A single tryptophan lies on a strand of this site on fluoroacetyl-CoA thioesterase from Actinomycetes, a surface that also takes in a helix and an acidic loop. The binder is a 123-residue nanobody. All structures and binding outcomes here come from prediction rather than measurement.

Target sequence: MVRISESAVHARSEWVVEPDDCASRWGNTGLEVLSTPAILGRMEKLCADALAGHLDDGEMTVGVEAVLHHRAPTPVGARVRYRVHADRVDRKIRFDFEVHDSAGTLVCDGTHLRAVIEVAGFQAKVSALAVR

Starting nanobody: DVQLVESGGGLVQPGGSLRLSCAASGFTISSFIMGWFRQAPGKEREFIGAIFKGRNYWFYAVSVKGRFTISRDNSKNTLYLQMNSLRPEDTAVYYCAASRSLRYLNSAKYDYWGQGTLVTVSS

Backbone model:
Amino acid sequence: MVRISESAVHARSEWVVEPDDCASRWGNTGLEVLSTPAILGRMEKLCADALAGHLDDGEMTVGVEAVLHHRAPTPVGARVRYRVHADRVDRKIRFDFEVHDSAGTLVCDGTHLRAVIEVAGFQAKVSALAVR
Amino acid sequence: DVQLVESGGGLVQPGGSLRLSCAASGFTISSFIMGWFRQAPGKEREFIGAIFKGRNYWFYAVSVKGRFTISRDNSKNTLYLQMNSLRPEDTAVYYCAASRSLRYLNSAKYDYWGQGTLVTVSS
């Protein structure tokens, strides 16, 4: 088992904003800027992937909470950087995150809480709920 | 035939900089998680950082935060490690490695390893 213990987690990713990342996908026709949901998706995926290195086979994490402060618009073609940080990996992991553009503008920041689960046990619980 | 070849190691003074290269053949590095590890004399192999396949994701150990940068050049199929503000405790053999597993901290999950390149940080 890779320790669910005092190890800090630091990760980053970098993306160019594409049309599929934009607010127009959410009914805001003609608004070609990076959407809040796209930020959430990329931030959450980065946190999950970063945590995978700290987990044993048969474990994963699930999202519990996300808080986003979307501070600035970002157009298609702009480059954005995501940074996530957690002080430790425990049964629950609290991330702080930031998103910046190439000019250093803070595009979005916030927090994200994830919980460690055993995959087989979680799947069994979900299957039991679906029967009901 | 899969091969990883590190280069760029050598002797450097404290506070100096060094850039390591890891040339890959027999596979495409953008299809793998590519990692850097190091091993100091008498110590266990230590994770330094990794870059994810196809997603421009980077993970770094706390011990090198802010001083080391991983990059890659897909056209040359080459991974790089830029090391700045070097300290005597950075003295080690540096290895690049490739994995298909998301368990990027676990050295046993890496399928391919280079021979290593020695970095010595000394006055």

Numbering runs sequentially along each chain, not by an antibody scheme. Each candidate is compared with the parent sequence, the best design up to that point.

Is N56Y/L105Q harmful or helpful to the complex?

Result: Harmful, as predicted. In the parent, N56 of CDR2 hydrogen-bonds to the backbone of target E14, and L105 of CDR3 rests against target G53 and H54. The candidate cannot be placed reliably, and neither substitution can be blamed alone.

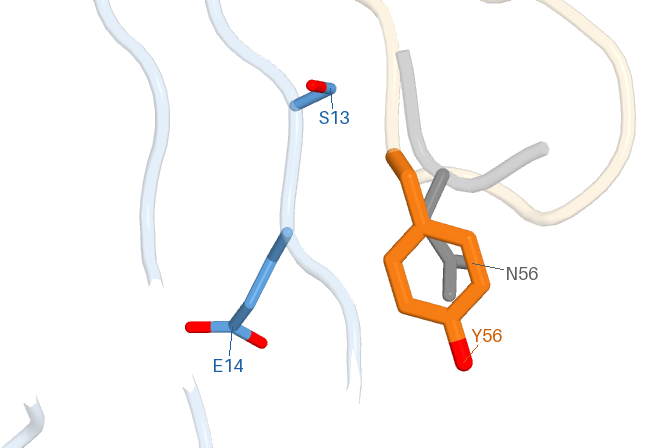
N56Y beside target S13 and E14, with the old side chain gray, the new one orange and target residues blue. In every panel, a dashed line is a polar contact in that particular model; only those that persist from model to model count as bonds in the text.

What happens to binding when the nanobody carries Y104R?

Result: Predicted binding deteriorates sharply. Y104 lies against target A50 and G53 and hydrogen-bonds to the A50 backbone, while the arginine candidate has no dependable pose. A flexible, charged chain probably covers these small helix residues less well than a flat ring.

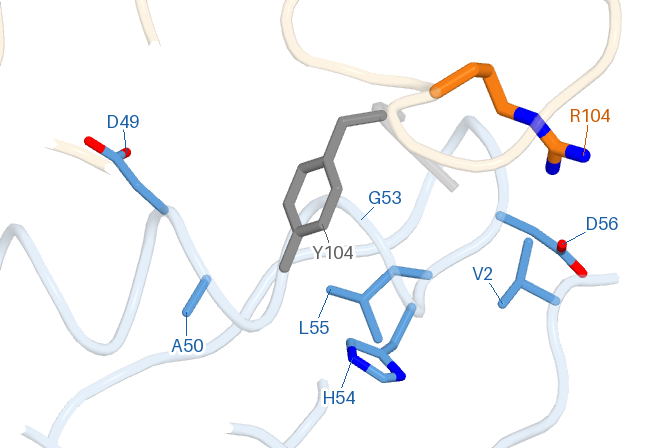
Y104R laid onto the parent pose, near target A50, G53 and H54.

With R103Y/Y104D, is binding tightened or loosened?

Result: Greatly loosened, according to the model. Besides replacing Y104, this removes an arginine that forms a salt bridge with target D57 and hydrogen-bonds to the target backbone at A52, L55, D56 and E59. No clear arrangement emerges, and either substitution could be responsible.

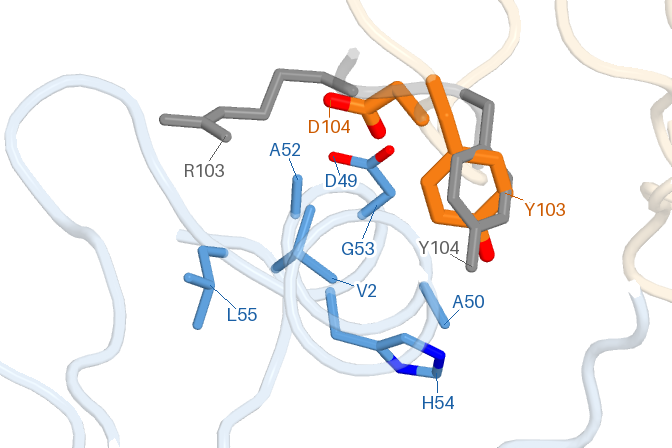
R103Y/Y104D laid onto the parent pose, near target A50, A52, G53 and L55.

Does the R103F candidate bind more tightly than the parent sequence?

Result: No, it is predicted to bind far less tightly. Its placement is uncertain, but phenylalanine has neither the charge nor the hydrogen-bond donors that arginine offers the target's acidic loop.

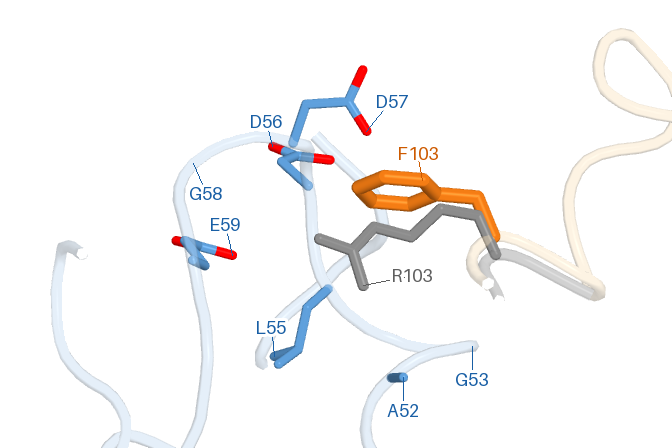
R103F laid onto the parent pose, near target L55, D56 and D57.

Can F59L be made without losing binding?

Result: Yes, binding is expected to hold steady. F59 touches target A11, D49 and A50; leucine keeps both alanine contacts, which apparently suffices. The parent retains F59.

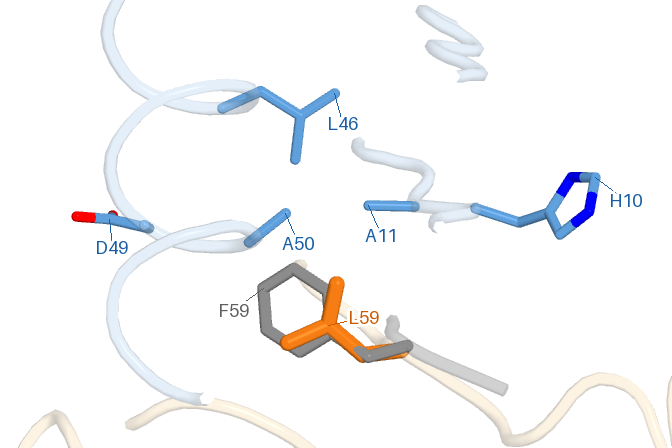
F59L with target A11, D49 and A50.

Does W58L harm or help the complex?

Result: It does severe harm in the prediction. W58 pairs its backbone with target R12 and spreads across R12, S13 and E14. Leucine gives no trustworthy pose, suggesting that the broad ring helps hold CDR2 against this strand.

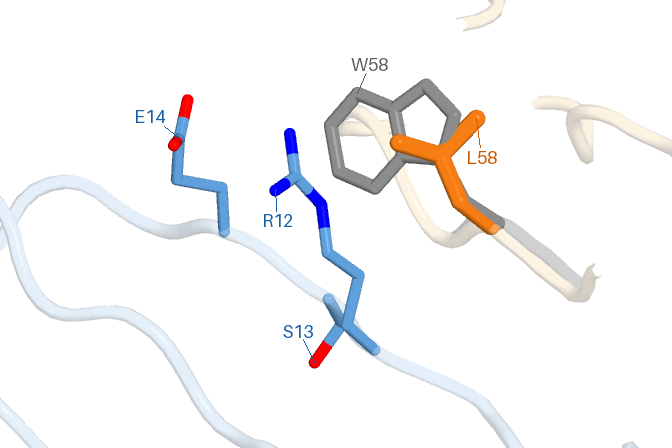
W58L laid onto the parent pose, with target R12, S13 and E14.

What happens to binding with Y57V/L102I?

Result: Predicted binding improves, and this becomes the parent sequence. Y57 touched target S13, L46 and D49, whereas valine keeps only S13. I102 still meets target A52 but lacks leucine's backbone hydrogen bond to G53, and binder R103 loses its bond to target L55. These losses do not explain the gain, and neither substitution can be credited alone.

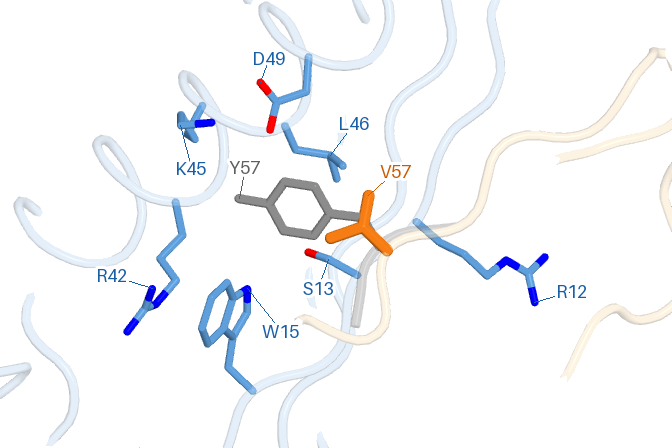
Y57V with target S13, L46 and D49.

Does R103Y tighten or loosen binding?

Result: It loosens modelled binding greatly, leaving no reliable pose. With Y104 intact this time, replacing the arginine is damaging by itself, probably because tyrosine cannot reproduce its bonds to target D57 and the surrounding backbone.

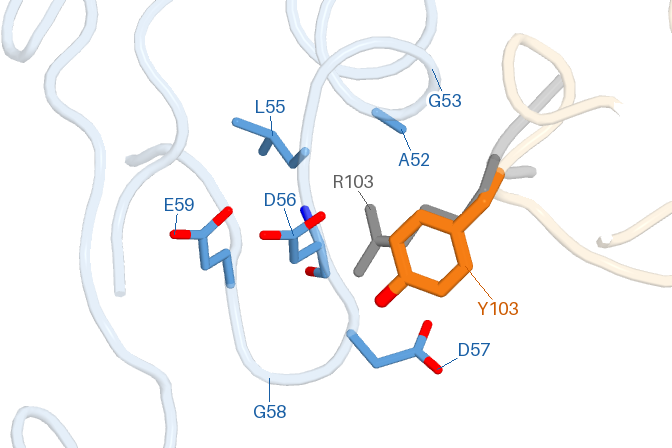
R103Y laid onto the parent pose, near target A52, D57 and E59.

Does the L105V candidate bind more tightly than its parent?

Result: Yes, more tightly by prediction, and V105 is carried forward. Valine keeps leucine's contacts with target G53 and H54 and adds a backbone-to-backbone hydrogen bond with G53. The shorter side chain may let CDR3 settle closer to the end of the helix.

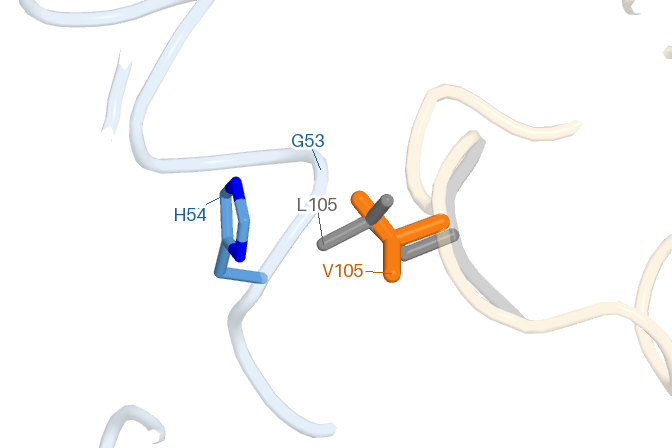
L105V with target G53 and H54.

Can F32Y be introduced without a cost in binding?

Result: Yes, computed binding stays about level. Neither ring at this CDR1 position makes lasting contact with the target. A backbone hydrogen bond appears between binder Y60 and target H10 without evident benefit, and F32 stays.

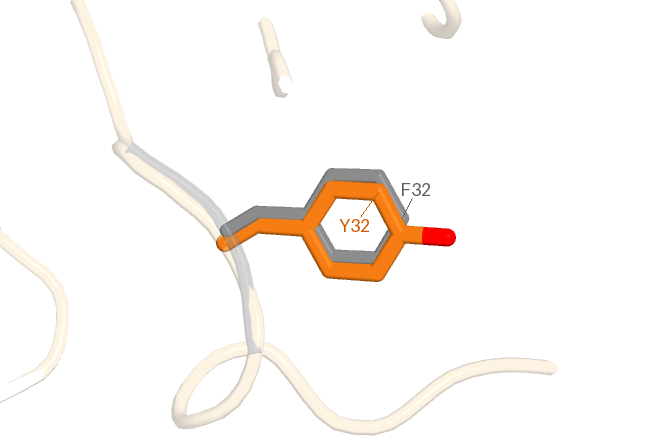
F32Y, with no target residue close enough to draw.

Is V57Q harmful or helpful?

Result: Neither; the prediction is roughly neutral. Valine only grazes target R12, S13 and L46, while glutamine contacts L46 and D49 and hydrogen-bonds to D49. The cost of taking a polar group out of water may offset that bond. V57 remains.

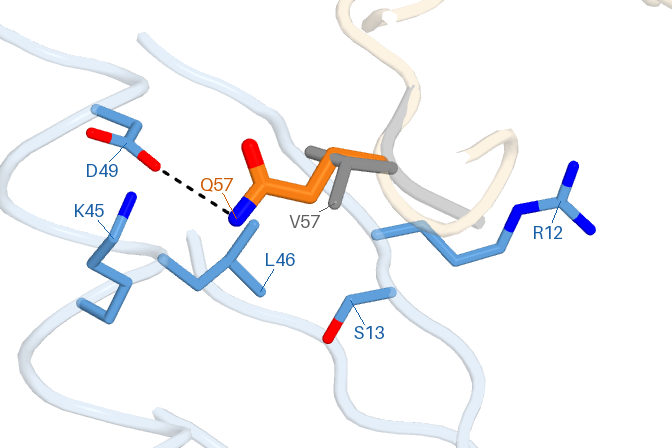
V57Q with target S13, L46 and D49.

What happens when the binder carries R103S?

Result: Predicted binding falls steeply, and the candidate finds no convincing position. Serine can hydrogen-bond, but it is uncharged and presumably too short to span the target backbone from A52 to E59 as arginine does.

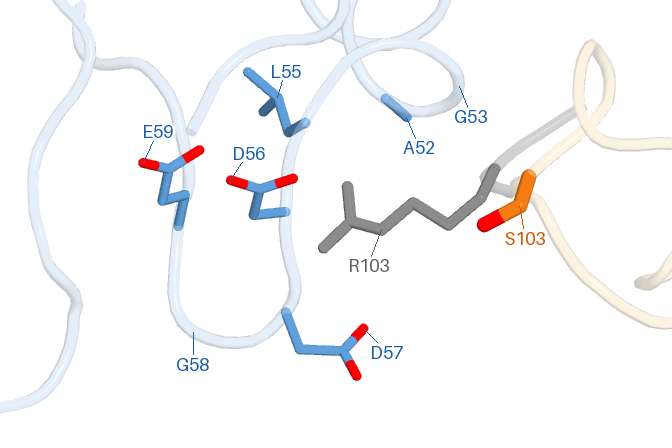
R103S with target A52, D56, D57 and E59.

With V57F, is binding tightened or loosened?

Result: Loosened, going by the model. Where valine made only glancing contact, phenylalanine presses against target S13, W15, K45 and L46. The added contacts do not account for the decline.

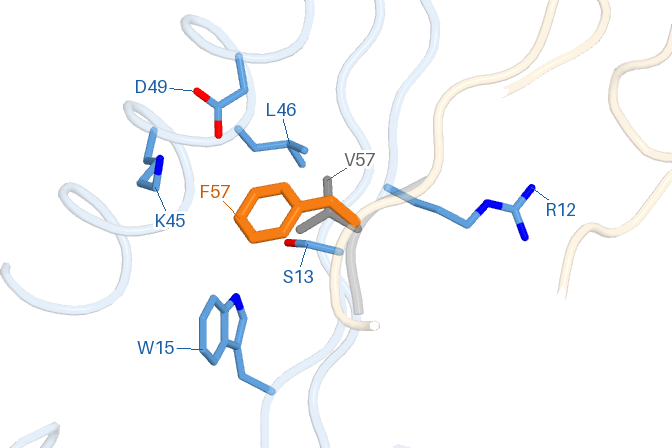
V57F with target S13, W15, K45 and L46.

Does Y104L give tighter binding than the parent sequence?

Result: No, far weaker binding is predicted, with no settled pose. Leucine is hydrophobic but has no ring or hydroxyl. Taken with Y104R, this suggests that target A50 and G53 favor tyrosine's combination of flat packing and hydrogen bonding.

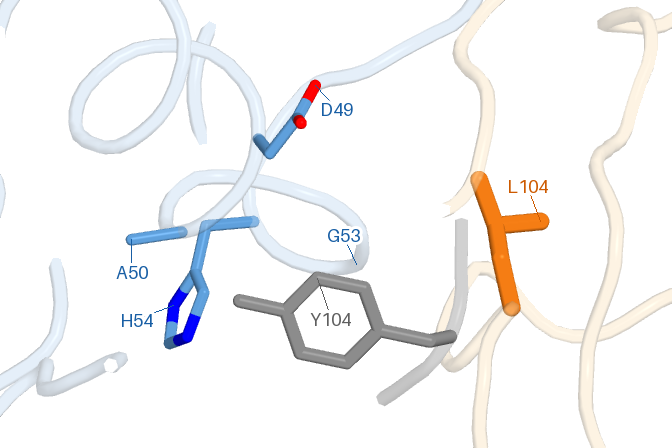
Y104L with target D49, A50, G53 and H54.

Can R55G be made without losing binding?

Result: Yes, binding is expected to improve, and G55 joins the parent sequence. In the starting design, R55 formed a salt bridge with target D49 near the like-charged K45, but in the current parent it has no steady contact, and glycine has none either. The contacts leave the gain unexplained, though glycine might ease the CDR2 turn.

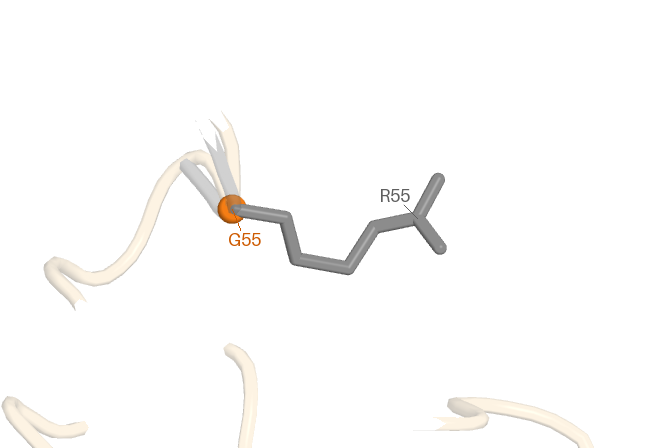
R55G, with no target residue near enough to show.

In this parent, is R103S harmful or helpful?

Result: Harmful in the prediction, though less so than before. Serine merely brushes target A52, G53 and L55, giving up arginine's salt bridge and hydrogen bonds. Binder I102 and V105, both backbone-bonded to target G53 in this parent, lose those bonds, so R103 may also position its neighbors.

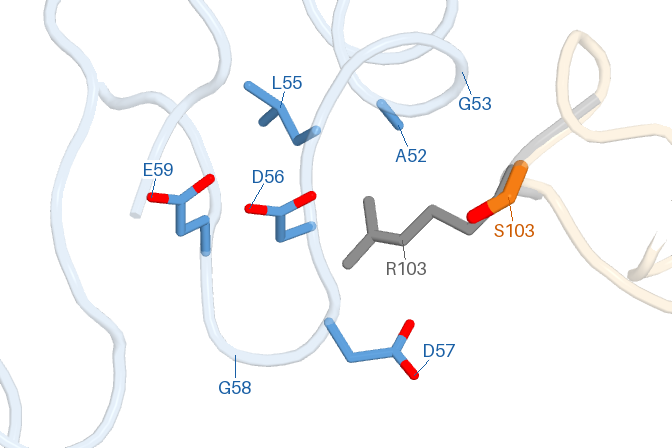
R103S with target A52, G53, L55 and D57.

What happens to binding with R103L?

Result: Computed binding deteriorates badly. Leucine only skims target A52, G53, L55 and D57, and binder I102 and V105 again lose their bonds to G53. Hydrophobic bulk seems no replacement for arginine's polar network.

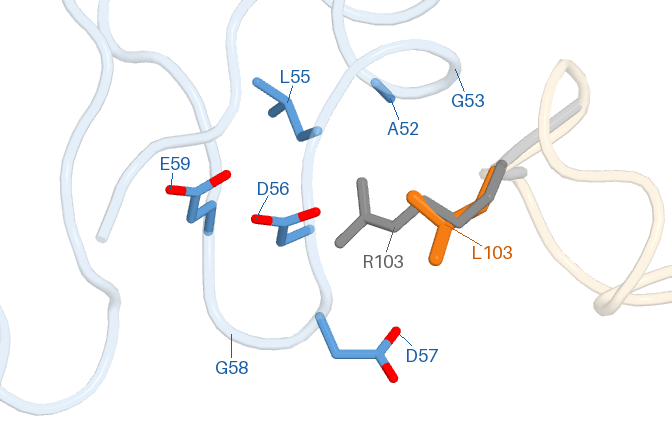
R103L with target A52, G53, L55 and D57.

With R103Y in the current parent, is binding tightened or loosened?

Result: Much loosened, as modelled. Tyrosine lies against target L55, D56 and D57 but forms none of arginine's hydrogen bonds or its salt bridge, and binder V105 loses its bond to target G53. Filling the space is apparently not enough.

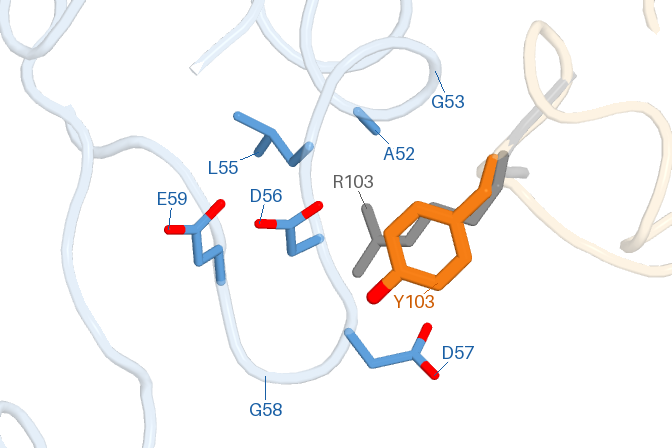
R103Y with target L55, D56 and D57.

The best design overall carries R55G/Y57V/L102I/L105V and is predicted to bind far better than the start, with a confidently modelled interface.

Final sequence: DVQLVESGGGLVQPGGSLRLSCAASGFTISSFIMGWFRQAPGKEREFIGAIFKGGNVWFYAVSVKGRFTISRDNSKNTLYLQMNSLRPEDTAVYYCAASRSIRYVNSAKYDYWGQGTLVTVSS

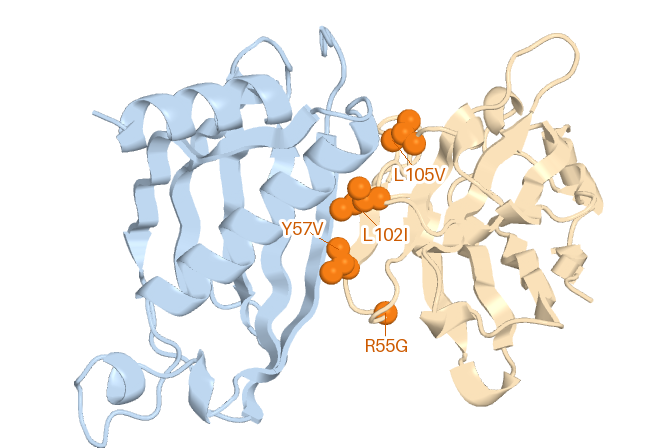
The final complex, with the target pale blue, the binder pale orange and side chains that differ from the start as orange spheres.

The predictions favor a binder that holds the target's helix end and acidic loop with CDR3. Binder position 103 needs arginine, which pairs with target D57 and bonds to the nearby backbone, and 104 favors tyrosine against target A50 and G53. On either side, aliphatic I102 and V105 form backbone bonds with target G53, with valine preferred to leucine at 105. Binder K109 adds another salt bridge to D57, though it is untested.

Along the target strand, the predictions favor binder W58 across R12 to E14, with binder N56 bonding to the E14 backbone. Position 59 accepts phenylalanine or leucine, 57 does as well with valine as with glutamine, and 55 prefers glycine to arginine. The changes to avoid are phenylalanine at 57, leucine at 58, arginine or leucine at 104, and aromatic, aliphatic or small polar replacements for R103.